# Nanobody mutants against acyl-CoA-binding protein

The target is acyl-CoA-binding protein from flowering plants (Mesangiospermae).

Target sequence: MGLKEEFEEHAEKVKTLPAAPSNDDMLILYGLYKQATVGPVNTSRPGMFNMREKYKWDAWKAVEGKSKEEAMGDYITKVKQLFEAAGSS

Starting nanobody, numbered sequentially along the chain: QVQLVESGGGLVQAGGSLRLSCAASGFIDSGSRFAWFRRAPGKEREFVAAILVRTGRTFYTDSVKGRFTISRDHAKNTVSLQMNSLRPEDTAVYYCATRPAFERDGYWGQGTRVTVSA

Backbone model:
């Protein structure tokens, strides 16, 4: 299975976690997903009346230095870690 | 509020088969997800298989691919795990979990014990 196919599989598999990821983990996943699929941020930072969108944009900005391939790998790693953590309860 | 009850566990010889069931009570919508986890003696609970109800998309941990099949019975609001070619390392308590589309926290069953003898 290639990197892109594995990335896409994990983006679907993460939906099956028995509890939703924390807000911080959701932001990490969001940022990596945008970097993997779009590349570096290409929009202006949202204003203060859009706090949720501002946090999402900041999470995407934070990973802008990664290549798309690096972001895919990091996304996969994060999803695997979340499934390992779901088993530790 | 959802309650889950697992059934179908038992003792089976290596190479045998078992079918586990997870019956859900309460509201279950098309956005729900179901997963099976297992806890082997002395180990942490690990992911086994999952299904997205809306699309029917399934996922498996590598060690069970080709041997286990997760499926849903829409008429009975149940999810099943068909376990074929069982090995002693499959010995564990198997837990069903679900998370409805609009909820952050999921629900877990009490578990059903599977023992695979050599």
């Amino acid at each position: 299975m290639g990197l892109k196919e594995e990335f896409e599989e994990h983006a679907e598999k993460v939906k099956t976690l028995p509890a939703a990821p924390s807000n911080d983990d959701m932001l990490i996943l969001y940022g990596l997903y945008k970097q993997a699929t779009v590349g570096p941020v290409n929009t202006s930072r949202p204003g203060m009346f859009n706090m949720r969108e501002k946090y999402k944009w900041d999470a995407w900005k934070a990973v802008e230095g990664k290549s798309k391939e690096e972001a895919m790998g990091d996304y996969i790693t994060k999803v695997k870690q979340l499934f390992e953590a779901a088993g530790s309860s | 509020q959802v309650q889950l009850v697992e059934s179908g566990g038992g003792l089976v010889q290596a190479g045998g088969s078992l079918r586990l069931s997870c019956a859900a009570s309460g509201f279950i919508d098309s956005g729900s997800r179901f997963a099976w986890f297992r806890r082997a003696p002395g180990k942490e609970r690990e992911f086994v298989a999952a299904i997205l109800v809306r699309t029917g998309r399934t996922f498996y941990t590598d060690s069970v691919k080709g041997r286990f099949t997760i499926s849903r019975d829409h008429a009975k609001n149940t999810v099943s795990l068909q376990m074929n070619s069982l090995r002693p390392e499959d010995t564990a308590v198997y837990y069903c979990a679900t998370r409805p589309a609009f909820e952050r926290d999921g629900y877990w069953g009490q578990g059903t014990r599977v023992t695979v003898s050599a």

All structures, and all effects of mutations on binding, are computed rather than measured.

## 1. R99Y and R104F

Q: In the binder's CDR3, R99 hydrogen-bonds to the target backbone at K15 and L17 and lies against P18, A19 and A20. Binder R104 bonds to the backbone of target A20 and P21. What happens with R99Y and R104F?

A: The mutant is predicted to bind far more weakly, so the start remains the running best. No reliable complex emerges. Losing arginine's hydrogen bonds may contribute, but the mutations cannot be judged separately.

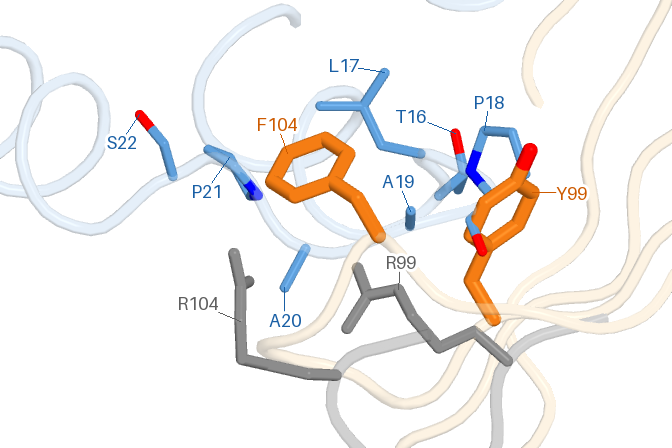
R99Y and R104F, laid onto the starting pose near target T16 to S22, with old side chains gray, new ones orange and target residues blue. Each close-up shows one of several predicted models, with close polar atoms joined by dashes; the text counts only contacts that most of the models share.

## 2. I28T and D105Q

Q: Binder I28, in CDR1, has no lasting target contact, while D105, in CDR3, only grazes target P18 and A19. How do I28T and D105Q affect binding?

A: This mutant is predicted to bind more tightly and becomes the running best. T28 still has no lasting contact, Q105 grazes the same residues, and binder R33 stops packing against target K15. These contacts do not explain the gain.

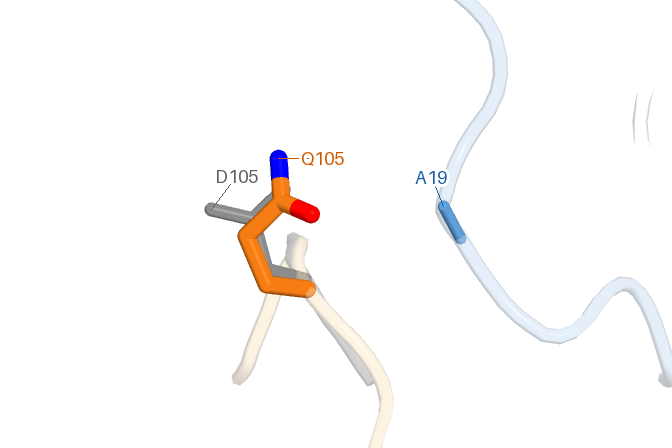
D105Q beside target A19.

## 3. F59Y

Q: The binder's F59, in CDR2, rests on a target helix at E9, E12, K13 and T16. What does adding a hydroxyl through F59Y do?

A: Predicted binding is much weaker than for the running best, and the mutant cannot be placed with confidence. The site probably suits a nonpolar ring, with the hydroxyl either crowding the helix or being costly to bury.

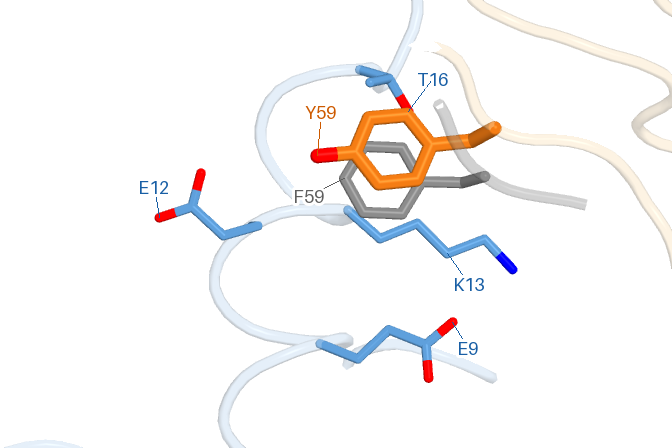
F59Y with target E9, E12, K13 and T16.

## 4. G106R

Q: Binder G106, in CDR3, shares a backbone hydrogen bond with P18 in a target loop. How does G106R fare?

A: It is predicted to bind far more weakly, and its placement is uncertain. With the backbones so close, there may be too little room for a long, charged side chain.

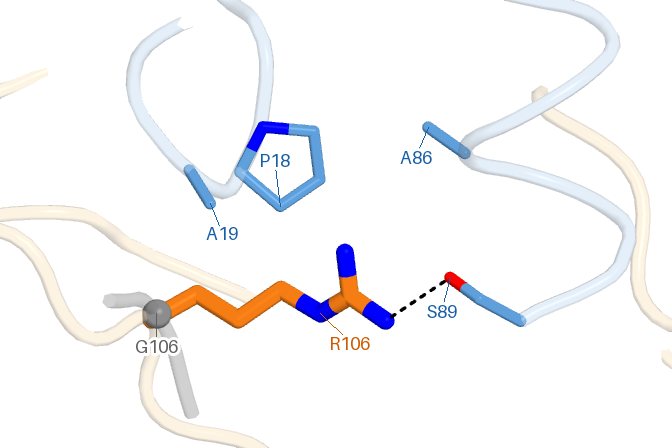
G106R with target P18, A19, A86 and S89.

## 5. R33H and R104K

Q: Binder R33, in CDR1, bonds to the backbone of target K15 and touches T16. Binder R104 holds target A20 and P21. What follows from R33H with R104K?

A: The pair is predicted to bind more weakly. H33 bonds to the target backbone at T16 and L17 instead, and K104 keeps target A20 but releases P21. Binder R99 also loses its bond to target K15. The disrupted bonding around K15 is a plausible cause, though neither mutation is isolated.

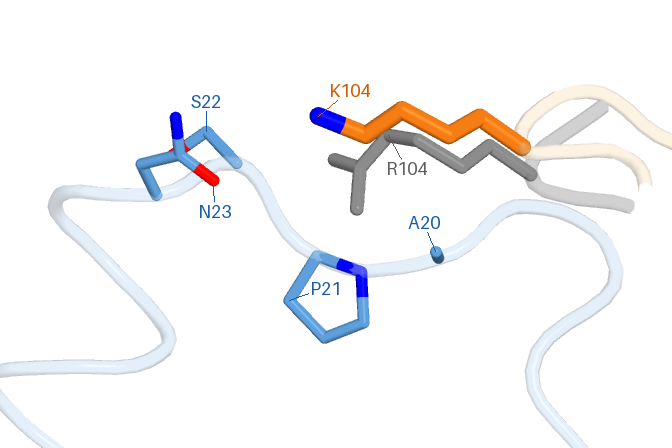
R104K near target A20, P21, S22 and N23.

## 6. R104S and G106A

Q: Binder R104 and G106 pair backbone to backbone with target A20 and P18, respectively, and R104 also reaches target P21. What is the effect of R104S plus G106A?

A: Predicted binding is about the same, and the running best stands. S104 retains only the backbone bond to target A20. A106 trades its hydrogen bond for packing against target P18 and A19. Binder R99 gains a bond to the backbone of target P18, while binder R45 loses its backbone pairing with target G87. The gains may offset the losses.

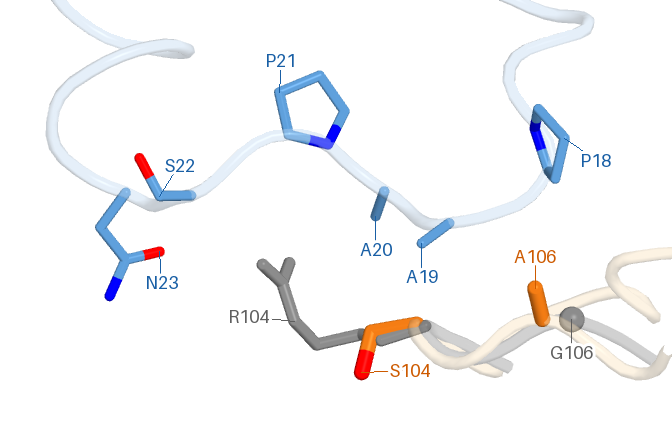
R104S and G106A along target P18 to N23.

## 7. R33V

Q: Binder R33 reaches the backbone of target K15 and lies against T16. How does the short, nonpolar side chain of R33V compare?

A: The mutant is predicted to bind much more weakly. V33 still touches target T16, but its side chain cannot hydrogen-bond, which likely accounts for much of the drop. Binder A97 also loses contact with target P18.

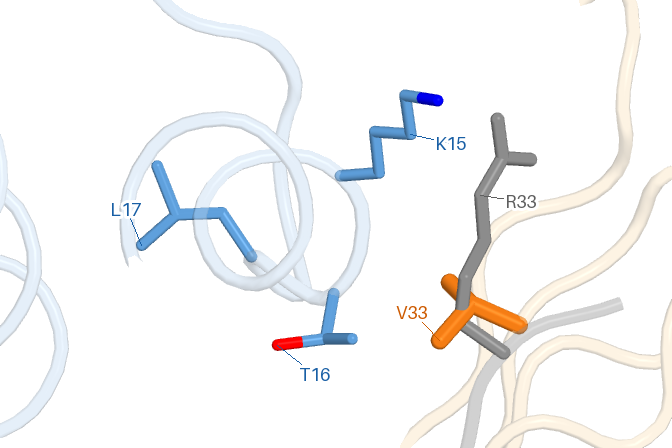
R33V with target K15, T16 and L17.

## 8. R33N and F59Y

Q: Binder R33 meets target K15 and T16, and binder F59 covers target E9, E12, K13 and T16. What does combining R33N and F59Y do?

A: Far weaker binding is predicted. N33 preserves arginine's contacts, but Y59 touches only target E9 and K13. Binder L52 and R99 lose their contacts with target K15, as binder A97 does with target P18. F59Y was very damaging alone and could suffice here, leaving the effect of R33N unclear.

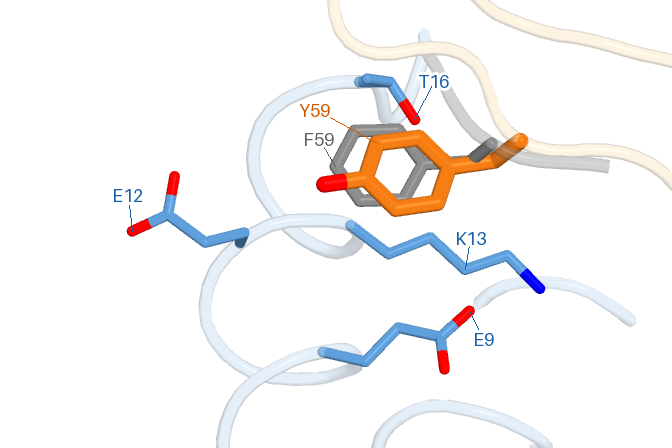
F59Y beside target E9, E12, K13 and T16.

## 9. F102G

Q: The binder's F102, in CDR3, makes no persistent contact with the target. What happens when F102G removes its ring?

A: The mutant is predicted to bind more tightly, so F102G joins I28T and D105Q in the running best. G102 makes no persistent contact either, and binder R45 loses its backbone pairing with target G87. Glycine might let CDR3 settle more easily, but the contacts offer no explanation.

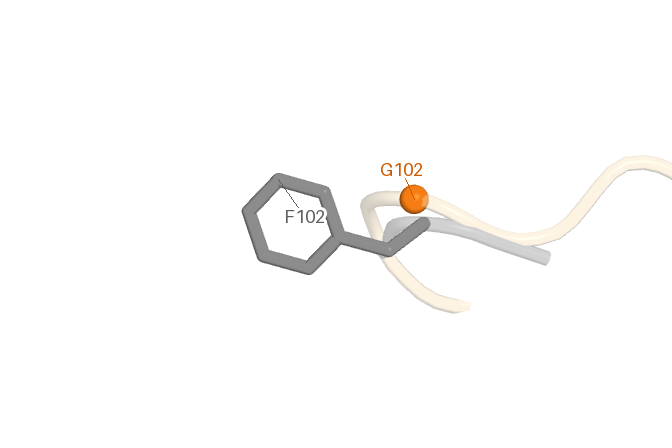
F102G, with no target residue near enough to draw.

## 10. R57Y and F59L

Q: In CDR2, binder R57 brushes target E9 and E12, on the helix where binder F59 sits. How do R57Y and F59L perform together?

A: They give a mutant predicted to bind far more weakly, with no dependable bound structure. Leucine may cover the helix less well than a flat ring, although R57Y could also contribute.

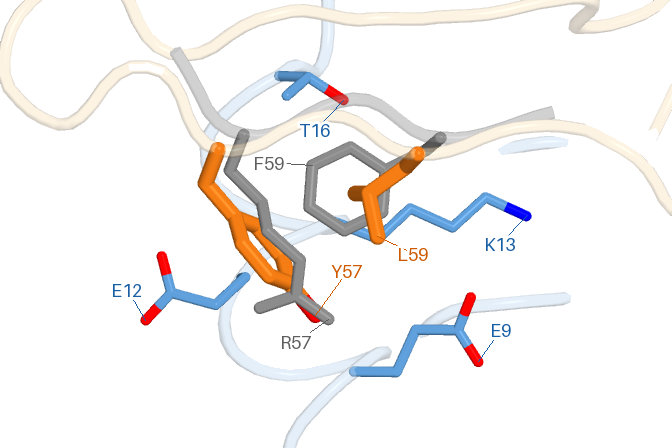
R57Y and F59L with target E9, E12, K13 and T16.

## 11. R33V with G102 present

Q: Binder R33 still bonds to target K15 and touches T16. What does R33V do now that the running best carries F102G?

A: Again, predicted binding is much weaker. V33 keeps only the contact with target T16, supporting the inference that this position needs a hydrogen-bond donor able to reach the target backbone.

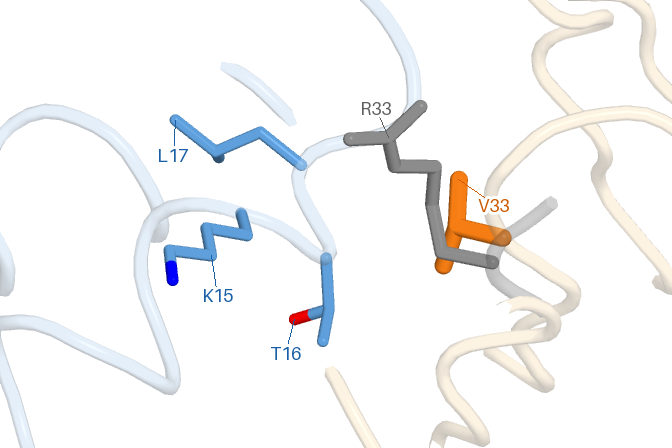
R33V beside target K15, T16 and L17.

## 12. D29I

Q: Binder D29, in CDR1, has no regular partner on the target. What comes of D29I, which swaps an acidic side chain for a hydrophobic one?

A: This mutant is predicted to bind more tightly, and D29I is carried into the running best. I29 has no regular partner either, so the cause may be indirect, perhaps a change in the shape or charge of CDR1.

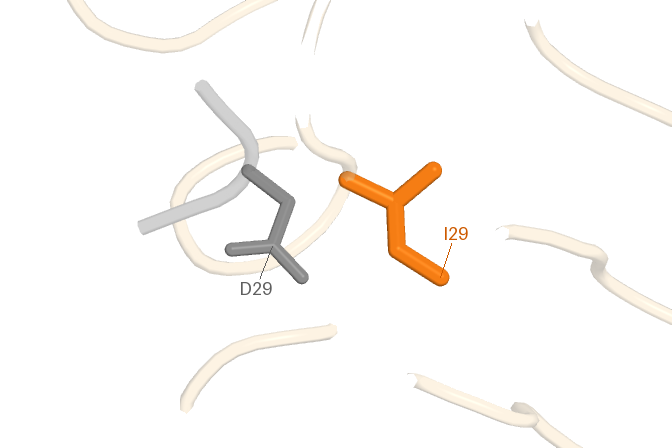
D29I, with no target residue close enough to show.

## 13. R54K

Q: Binder R54, in CDR2, does not consistently touch the target. How does the charge-preserving mutation R54K fare?

A: Predicted binding is essentially unchanged, and the running best keeps R54. K54 also lacks consistent contact, which probably explains why either basic residue serves.

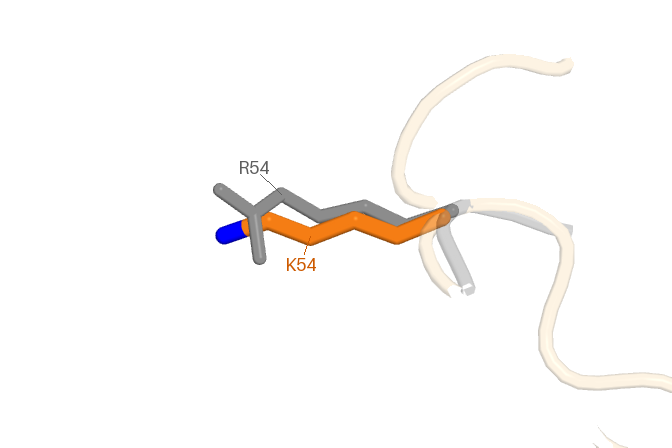
R54K, with no target residue within drawing range.

## 14. L52F and G106V

Q: Binder L52, in CDR2, nestles against target K15 and T16, while binder G106 bonds to target P18. What results from enlarging both with L52F and G106V?

A: The mutant is predicted to bind much more weakly and has no convincing placement. Crowding at position 106 would fit the earlier results, with alanine tolerated alongside R104S and arginine poorly tolerated. L52F may share the responsibility.

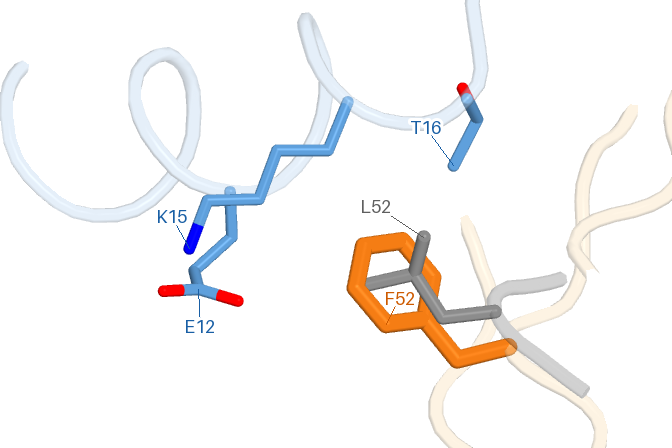
L52F near target E12, K15 and T16.

## 15. A97Y and R99K

Q: In CDR3, binder A97 touches target P18, and binder R99 bonds to target K15 and L17 while lying along P18 to A20. What do A97Y and R99K do?

A: Predicted binding weakens sharply, leaving no trustworthy contacts to inspect. Tyrosine may be too bulky beside target P18, and lysine may not reproduce arginine's branched hydrogen bonding. Either could be the cause.

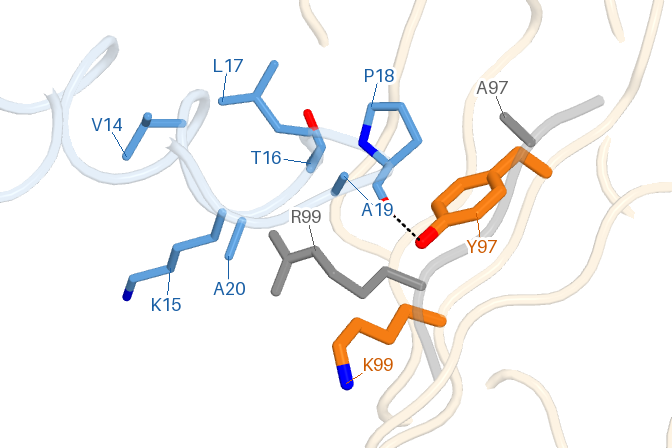
A97Y and R99K along target V14 to A20.

## 16. F59I and R104L

Q: Binder F59 lies on the target helix between E9 and T16, and binder R104 engages target A20 and P21. How does the aliphatic pair F59I and R104L compare?

A: It is predicted to bind far more weakly than the running best, and its bound arrangement is unresolved. Since position 104 tolerated serine alongside G106A, losing the ring at 59 is the likelier cause, though this mutant cannot separate them.

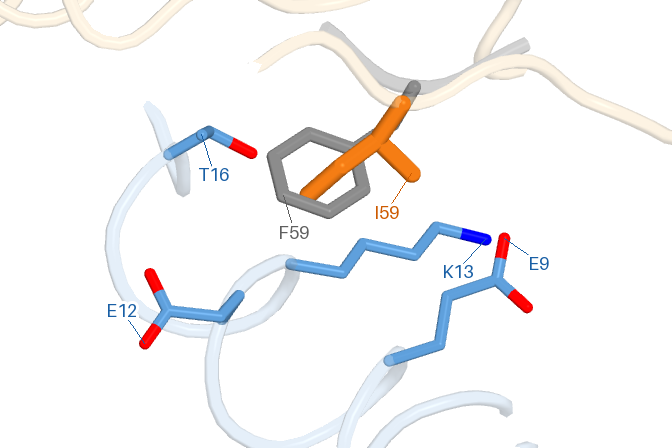
F59I with target E9, E12, K13 and T16.

## The overall best design

The best design carries I28T, D29I, F102G and D105Q. It is predicted to bind far more tightly than the start, and its interface is modelled with confidence.

Its sequence is: QVQLVESGGGLVQAGGSLRLSCAASGFTISGSRFAWFRRAPGKEREFVAAILVRTGRTFYTDSVKGRFTISRDHAKNTVSLQMNSLRPEDTAVYYCATRPAGERQGYWGQGTRVTVSA

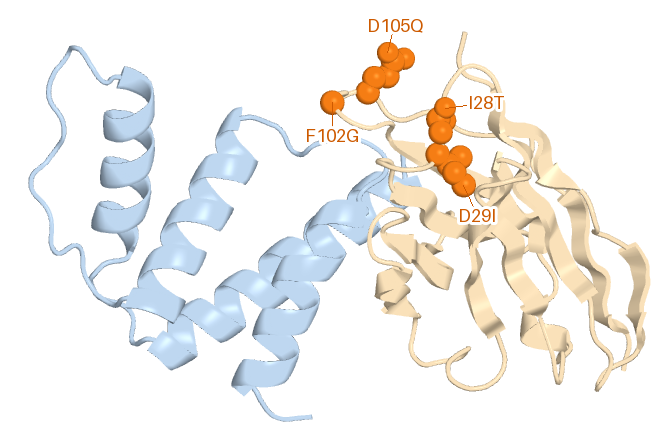
The whole final complex, with the target pale blue, the binder pale orange and side chains that differ from the start as orange spheres.

## What this target wants from a binder

The predictions favor hydrogen bonds to the target backbone from K15 to P21, where a helix runs into a loop. Arginines at binder positions 33 and 99 supply long donor side chains, while 104 and 106 pair through their own backbones. Position 106 appears to need a small residue, and serine at 104 with alanine at 106 is tolerated.

Nonpolar packing surrounds these bonds. Phenylalanine is favored at binder position 59 against the target helix, with binder A50 and L52 beside target T16 and binder A97 on target P18. The framework also takes part, though it was not varied: binder F37 and W108 meet target P18, binder F47 meets target K13 and F83, and binder E44 and R45 bond to the target's end, G87 to S89.

The predictions disfavor valine at 33, tyrosine at 59 and arginine at 106. Every mutant replacing R33, F59 or R99, or putting more bulk than alanine at 106, is predicted to bind more weakly, although many carry a second mutation. The favored designs preserve this core and vary CDR1 and CDR3 positions that have little or no target contact.